# Side-chain replacements in a nanobody designed against Gemella NrdI

The target was NrdI from Gemella, a flavodoxin-like protein associated with ribonucleotide reductase. Its site consisted mainly of two helical segments and a loop, mixing aromatic and aliphatic side chains with several acidic ones.

Target sequence: MKVIFFSLTGNCKRFVEMCKLPEEDVIDLWEIDYEVDFDYILITPTIGFGKVPEDVERFLGENHKHLKGVVGSGNKNWGNRFAKAAEIISEQYNVPLLMKIELHGNTKDLIKFRKIYLESVDNGEI

Starting nanobody (VHH) sequence: EVQLVESGGGLVQAGGSLRLFCAASGFAVSKRSMAWLRQAPGKRREWVAMIYRWGMIKYADSVKDRFTISRDNAKNTVSLQMNSLKPEDTAIYFCAARAGTPYSTSGEFAHWGQGTQVTVSS

Predicted structure:
Amino acid sequence: MKVIFFSLTGNCKRFVEMCKLPEEDVIDLWEIDYEVDFDYILITPTIGFGKVPEDVERFLGENHKHLKGVVGSGNKNWGNRFAKAAEIISEQYNVPLLMKIELHGNTKDLIKFRKIYLESVDNGEI
Amino acid sequence: EVQLVESGGGLVQAGGSLRLFCAASGFAVSKRSMAWLRQAPGKRREWVAMIYRWGMIKYADSVKDRFTISRDNAKNTVSLQMNSLKPEDTAIYFCAARAGTPYSTSGEFAHWGQGTQVTVSS
């Protein structure tokens, strides 16, 4: 199980870094120049008024087969649009919405995501 | 066989514009992250602009708001529009592509063109 993150303002990147996962299992979406052949969790922000980032849409168009779950970062000031991109992705590709985090997340979020990751590695699935 | 061929270089006065083209063969430009780099005389090659496979575009601070990278999937080309040129922009400009395989080193360019000279006179 790998973790692919997309980060525009640094929030998703900071969250993943604070989780202290093995470096070989964490990939910035921009560094992927290929169709993935491994299972992954996606971490994504929301843009605009509740939109999926275009880079994420294009990536998932080619790589949704191995998507196993999604985590959303957002701003709670957006109300019902908070982390909406992750909801859209979860519904579109029929995968679990694992977490919604505010900005770069808090300590409880880090502990929860590390647990999700470690269980996925031990079990080989979500 | 992967090949990259640059064109559109030349001599231009400061404040002028040039458009560079990079023709790719052996792969689709939409399937790779593509970049322009440059090398001035006596200096190390430096990154100028990048268009990532999934659509993000980044520029070096020295060219931001003056240069525009774009991709033409139908012609299989990448271009660099250079506006408000300065003498400091004088260099050989190279088109480069990332490998597009999961086993390549992150951030490494696997394929390079021969370069095209851009000279900006004051």

Residues were numbered sequentially along each chain, without an antibody numbering scheme. All structures and outcomes were computed rather than measured, and may not reflect real binding.

On the target, L29, W30, E31, D55, R58, F59 and E62 lay in helices, I32, D33 and Y34 in the loop, and F6 in a strand. In the starting binder's CDR2, W54 rested against target L29, D55, R58, F59 and E62, while Y52, M56 and K58 gathered around target W30. Binder K31 and R53 formed salt bridges with target E62, as binder R98 did with target D33. Each mutant was made from the best design so far, called the template.

(1) The W54F+M56P mutant, built from the starting design, was predicted to bind about as strongly. Binder F54 lay against target I32, F59 and E62 but, lacking the indole NH, lost the hydrogen bond to the I32 backbone. Binder P56 stayed on target W30 without methionine's backbone hydrogen bond to target D55, and the salt bridge from binder K31 also disappeared. These losses had no evident net cost, and the template was unchanged.

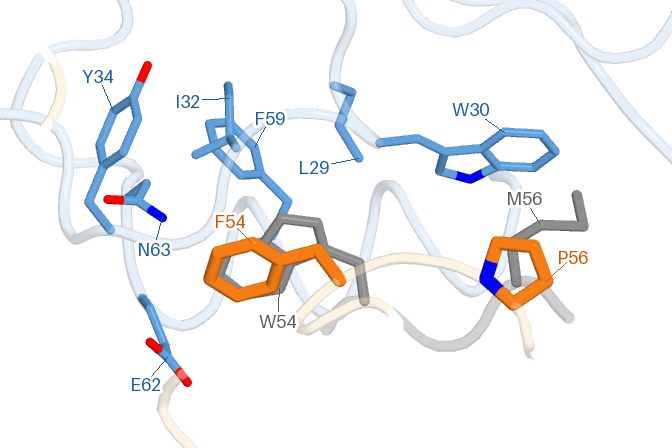
W54F+M56P, with old side chains in gray, new ones in orange, and target residues including W30, I32, F59 and E62 in blue. Each close-up shows one of several predicted models, with close polar atoms joined by dashes; the text follows the consensus of the predictions, so the two can differ.

(2) Given W54F+T101G, the mutant was expected to fall short of the template in binding. It could not be placed reliably on the target. Binder T101 in CDR3 had only grazed target Y34, so glycine may have acted by loosening the loop, although its effect was not separable from that of W54F.

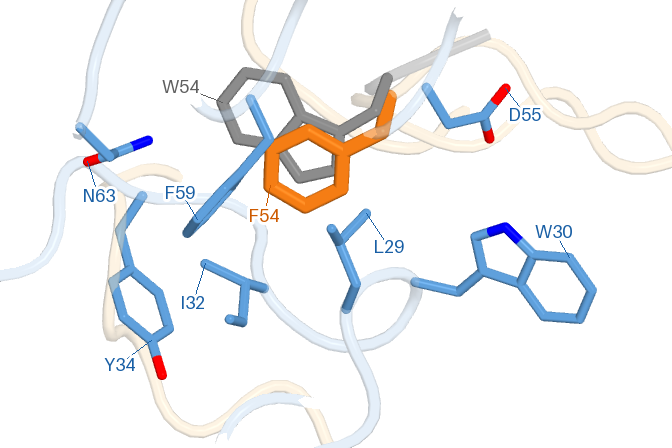
W54F overlaid on the template's pose, near target L29, I32, D55 and F59.

(3) Carrying Y52P+W54F, the modelled complex appeared far more stable than the template. Binder P52 kept the contact with target W30, and F54 settled among target L29, I32, R58 and F59. Binder S33 and M50 gained contacts with target D33 and W30, respectively. Binder R53 traded its hydrogen bond to the target D33 backbone for one from its own backbone to target R58 and left target Y34, while binder K31 lost its salt bridge. Because W54F had not helped in earlier pairings, the compact proline probably let CDR2 seat differently, perhaps in concert with phenylalanine. This mutant became the template.

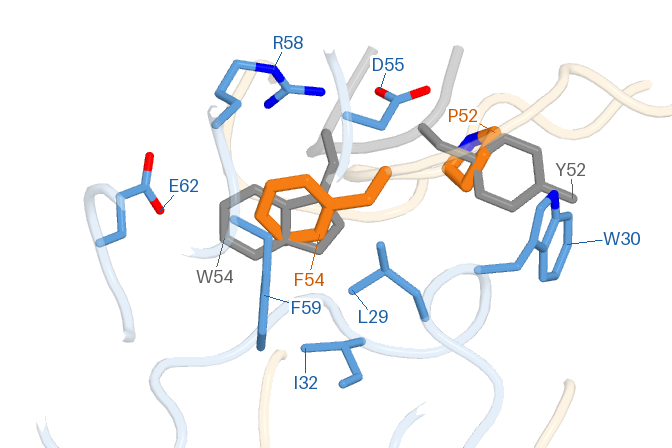
Y52P+W54F beside target L29, W30, I32, R58 and F59.

(4) The predicted effect of G55N+S106D was to reduce binding greatly. Binder G55 had made a backbone hydrogen bond to target D55; asparagine instead bonded to the target L29 backbone and touched W30 and D55. Binder F54 shifted from target L29 toward D33 and Y34, and binder M50 left target W30. Binder position 106 made no lasting contact in either form, so the likelier cause was a side chain at 55 displacing CDR2.

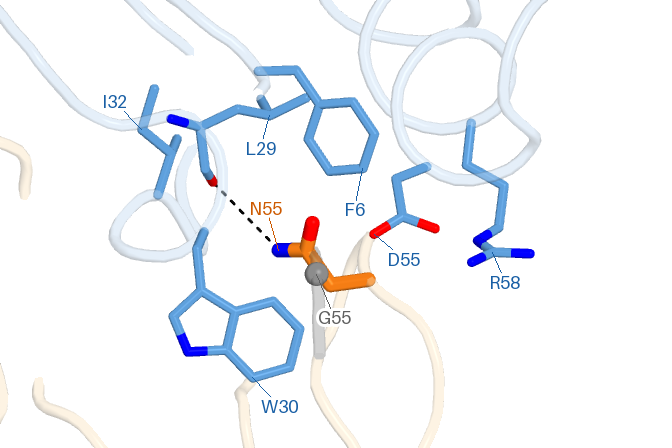
G55N beside target L29, W30, D55 and R58.

(5) Swapped into the template, P52Y+S106G severely impaired predicted binding. No reliable binding mode emerged. Binder S106 had no stable contact to lose, which pointed to the removal of proline from beside target W30, although an indirect effect on CDR3 remained possible.

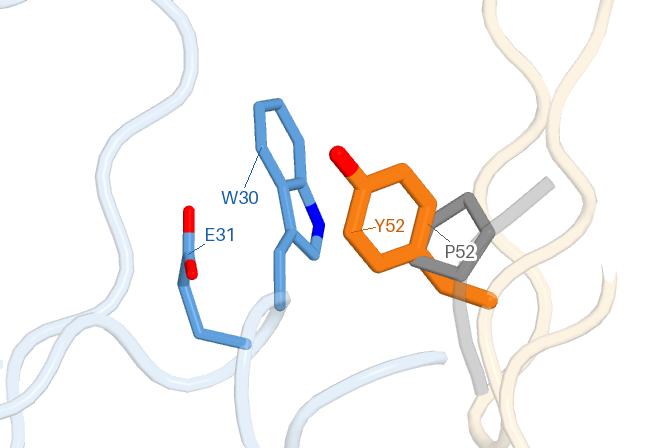
P52Y beside target W30 and E31.

(6) P52Y+G100R was highly unfavorable for computed binding. Binder Y52 still touched target W30, and R100 formed a salt bridge with target E31, whereas glycine had only skirted D33 and Y34. However, several contacts reverted to the starting pattern: binder M50 left target W30, binder R53 bonded to the target D33 backbone instead of R58, and binder K31 rejoined target E62. The added salt bridges apparently could not replace the seating associated with proline.

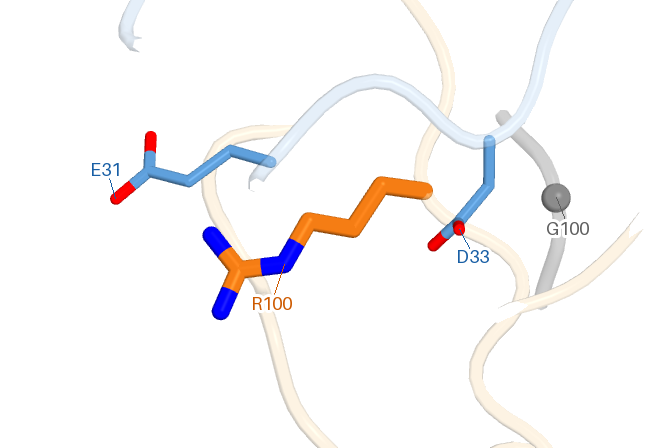
G100R near target E31 and D33, with the template overlaid on the mutant's pose.

(7) The F54I+T101F mutant was predicted to be a much weaker binder than the template. Its position on the target was uncertain. Branched isoleucine may have filled the space among target L29, I32, R58 and F59 less well than a flat ring, but the added bulk at binder 101, near target D33 and Y34, could also have contributed.

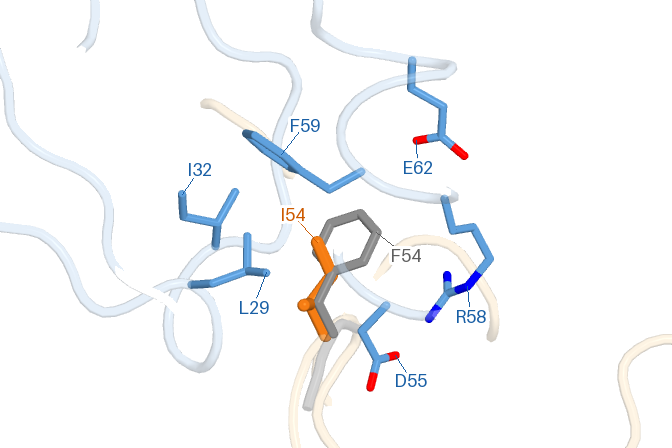
F54I overlaid on the template's pose, among target L29, I32, R58 and F59.

(8) With F54Y+T101S, binding was expected to fall far below that of the template. No dependable complex was obtained. Serine was a modest change at a marginal contact, so the more plausible cause was the tyrosine hydroxyl, which would be costly to bury near target L29 and F59 without a hydrogen-bond partner.

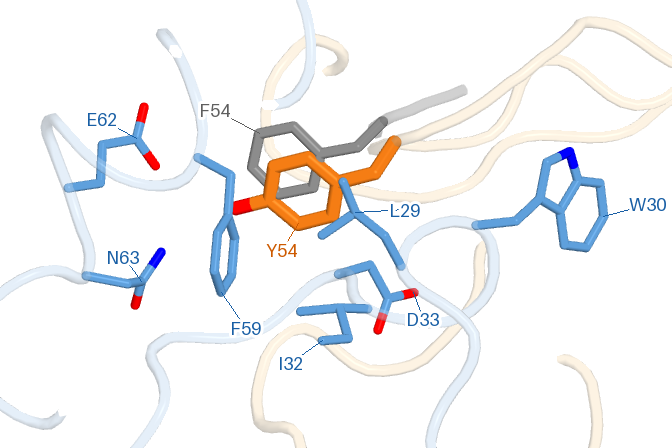
F54Y overlaid on the template's pose, near target L29, I32, F59 and E62.

(9) With G100H+P102M in CDR3, the modelled complex appeared less stable than the template. Binder H100 lay against target D33 and Y34, which glycine had scarcely reached, and M102 extended proline's contact with target Y34 to D37 and F38. Binder S33 lost its packing against target D33. The wider contacts did not explain the decline; replacing both a glycine and a proline may have disturbed the loop's preferred shape.

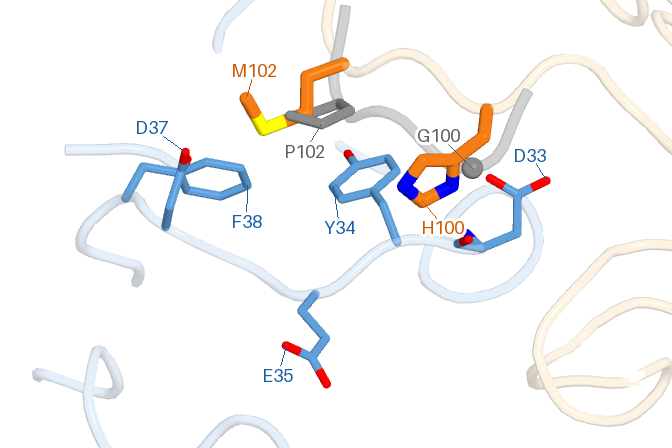
G100H+P102M beside target D33, Y34, D37 and F38.

(10) The computed effect of K31R+P52Y was a large reduction in binding. The mutant had no well-defined placement. Binder K31 in CDR1 had only brushed target D33, and arginine preserved its charge, so suspicion again fell on the loss of binder P52.

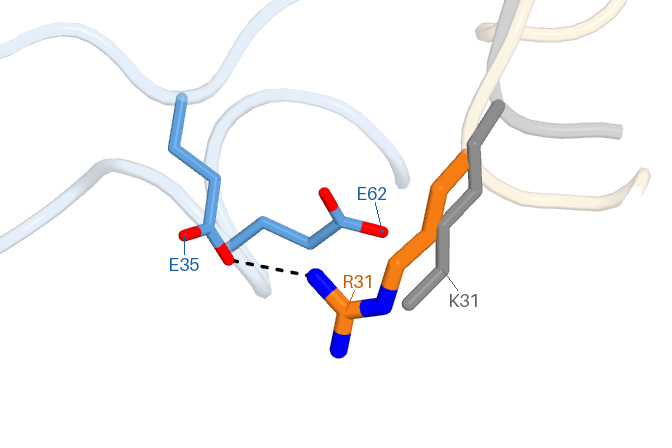
K31R near target E35 and E62.

(11) Introduced into the template, K31R+P102G sharply impaired predicted binding. The docking was too uncertain to assign contacts. Glycine removed the proline ring that had rested on target Y34 and probably made CDR3 more flexible, but a cost from K31R could not be excluded.

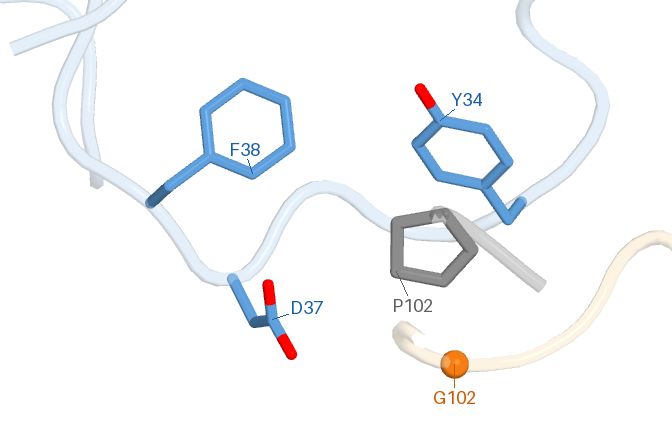
P102G overlaid on the template's pose, near target Y34, D37 and F38.

(12) S33N+P52A was unfavorable for predicted binding. Binder N33 kept serine's contacts with target D33 and added a hydrogen bond to the target W30 backbone, while binder A52 still touched W30. However, binder F54 left target L29, G55 lost its bond to target D55, and R53 returned to its starting contacts with the target loop. This suggested that smallness alone at binder 52 did not hold CDR2 in place, although asparagine might also have moved it.

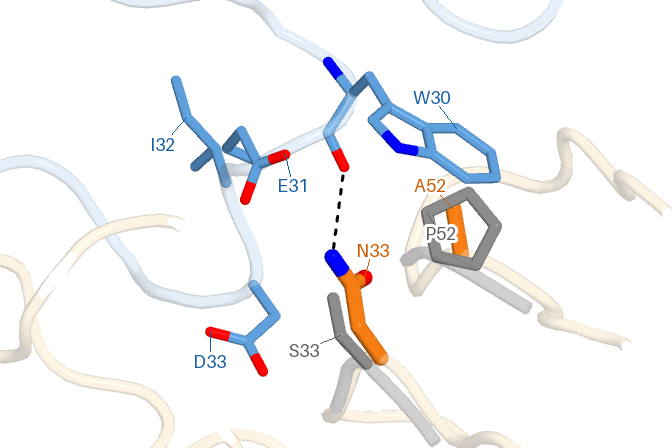
S33N+P52A beside target W30, E31, I32 and D33.

(13) The M56P+I57T mutant, built from the template, was predicted to be the stronger binder. Binder P56 retained methionine's backbone hydrogen bond to target W30 and also packed against that residue. Neither isoleucine nor threonine at binder 57 made a persistent contact. The extra packing and a stiffer CDR2 were plausible causes, but M56P was not tested alone and had brought no net gain alongside W54F in mutant 1. Both replacements were carried into the new template.

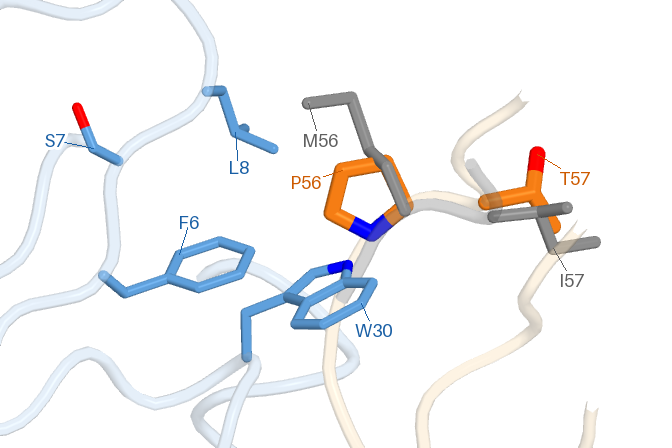
M56P+I57T near target F6, S7, L8 and W30.

(14) Given S33D+G100Y, the mutant was expected to fall far short of the new template in binding. It found no reliable position on the target. Binder S33 had lain against target D33, so an aspartate there probably brought like charges together. Tyrosine at binder 100 may also have crowded the target loop.

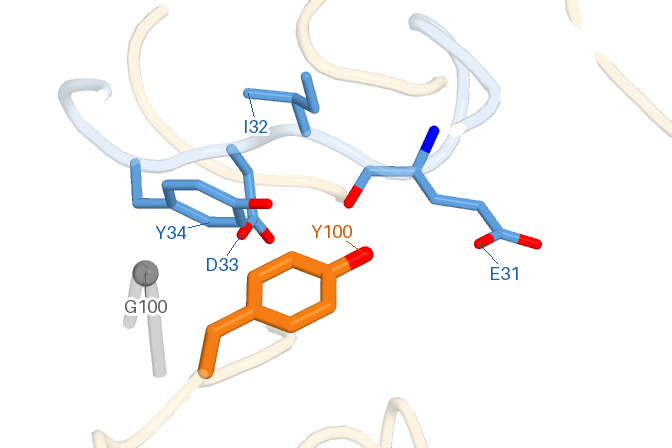
G100Y overlaid on the template's pose, near target E31, I32, D33 and Y34.

(15) Carrying P52W+K58I, the modelled complex appeared far less stable than the template. Its geometry was unresolved. Both original binder residues had touched target W30; a bulky indole at 52 may have obstructed the approach, while isoleucine at 58 lacked lysine's reach and positive charge.

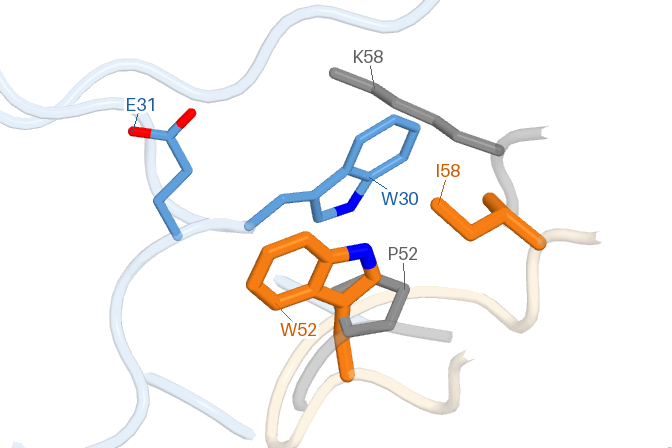
P52W+K58I beside target W30 and E31.

(16) The predicted effect of F54Y+K58E was a steep drop in binding. No trustworthy arrangement was found. Tyrosine again added a hydroxyl to the ring that had fitted against target L29, R58 and F59, and glutamate reversed a binder charge beside target W30, facing an already acidic site. Either could have been responsible.

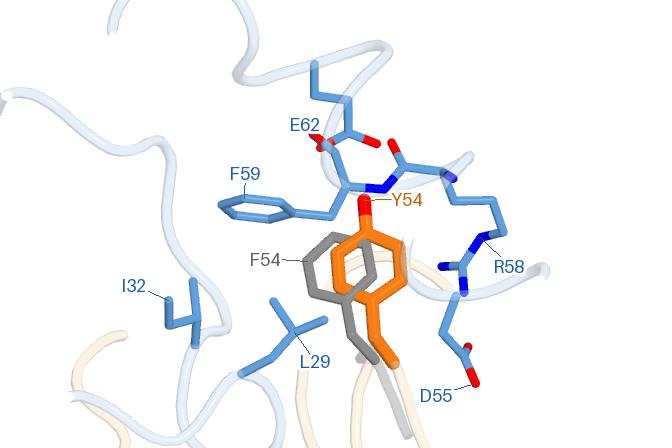
F54Y overlaid on the template's pose, among target L29, I32, R58 and F59.

(17) Placed in the template, P52L+G100Y greatly impaired computed binding. New contacts could not be assigned with confidence. Leucine kept a hydrophobic side chain for target W30 but lacked proline's backbone constraint, and tyrosine added bulk near target D33 and Y34. Their contributions could not be separated.

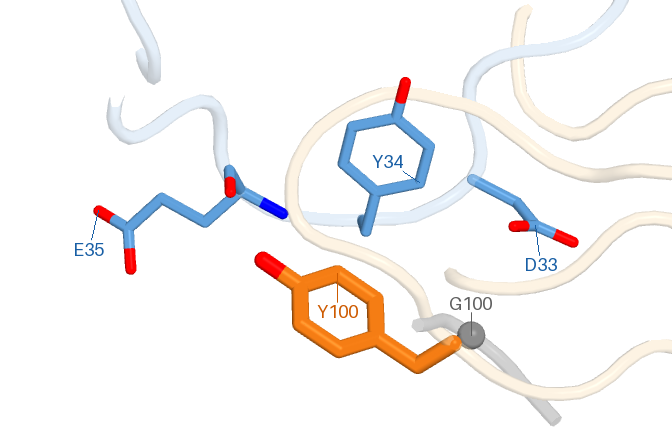
G100Y overlaid on the template's pose, near target D33, Y34 and E35.

The best design was mutant 13, which carried Y52P+W54F+M56P+I57T. It was predicted to bind far better than the starting nanobody, and its interface was modelled with moderate confidence.

Final sequence: EVQLVESGGGLVQAGGSLRLFCAASGFAVSKRSMAWLRQAPGKRREWVAMIPRFGPTKYADSVKDRFTISRDNAKNTVSLQMNSLKPEDTAIYFCAARAGTPYSTSGEFAHWGQGTQVTVSS

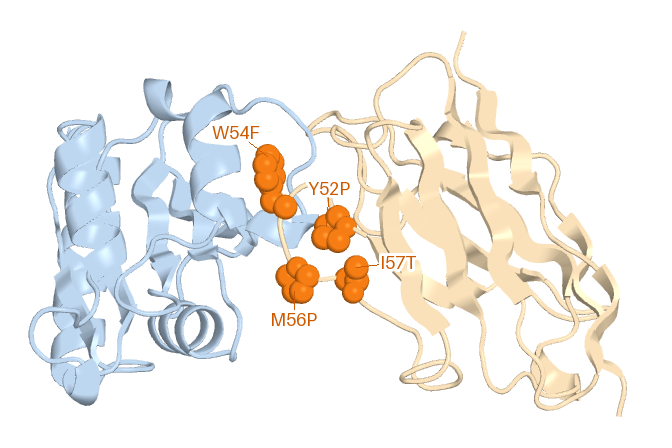
The whole final complex, with the target in pale blue, the binder in pale orange, and the side chains of Y52P+W54F+M56P+I57T as orange spheres.

Overall, the predictions favored an interface carried by a compact, constrained CDR2. Prolines at binder 52 and 56, with the long side chains of M50 and K58, surrounded target W30. A nonpolar phenyl ring at binder 54 fitted against target L29, R58 and F59, and glycine at 55 bonded through its backbone to target D55. Around this core, positive binder residues R53 and R98 paired with target E62 and D33, the small, neutral binder S33 lay against target D33, and binder P102 rested on target Y34.

The predictions disfavored mutants that gave up binder P52 or P102, put isoleucine or tyrosine at 54, enlarged G55 or G100, or placed acidic residues at 33 or 58. Because replacements were always made in pairs, these position-specific preferences remained inferences. Extra contacts did not improve predicted binding when the CDR2 packing around target L29 and W30 was disturbed.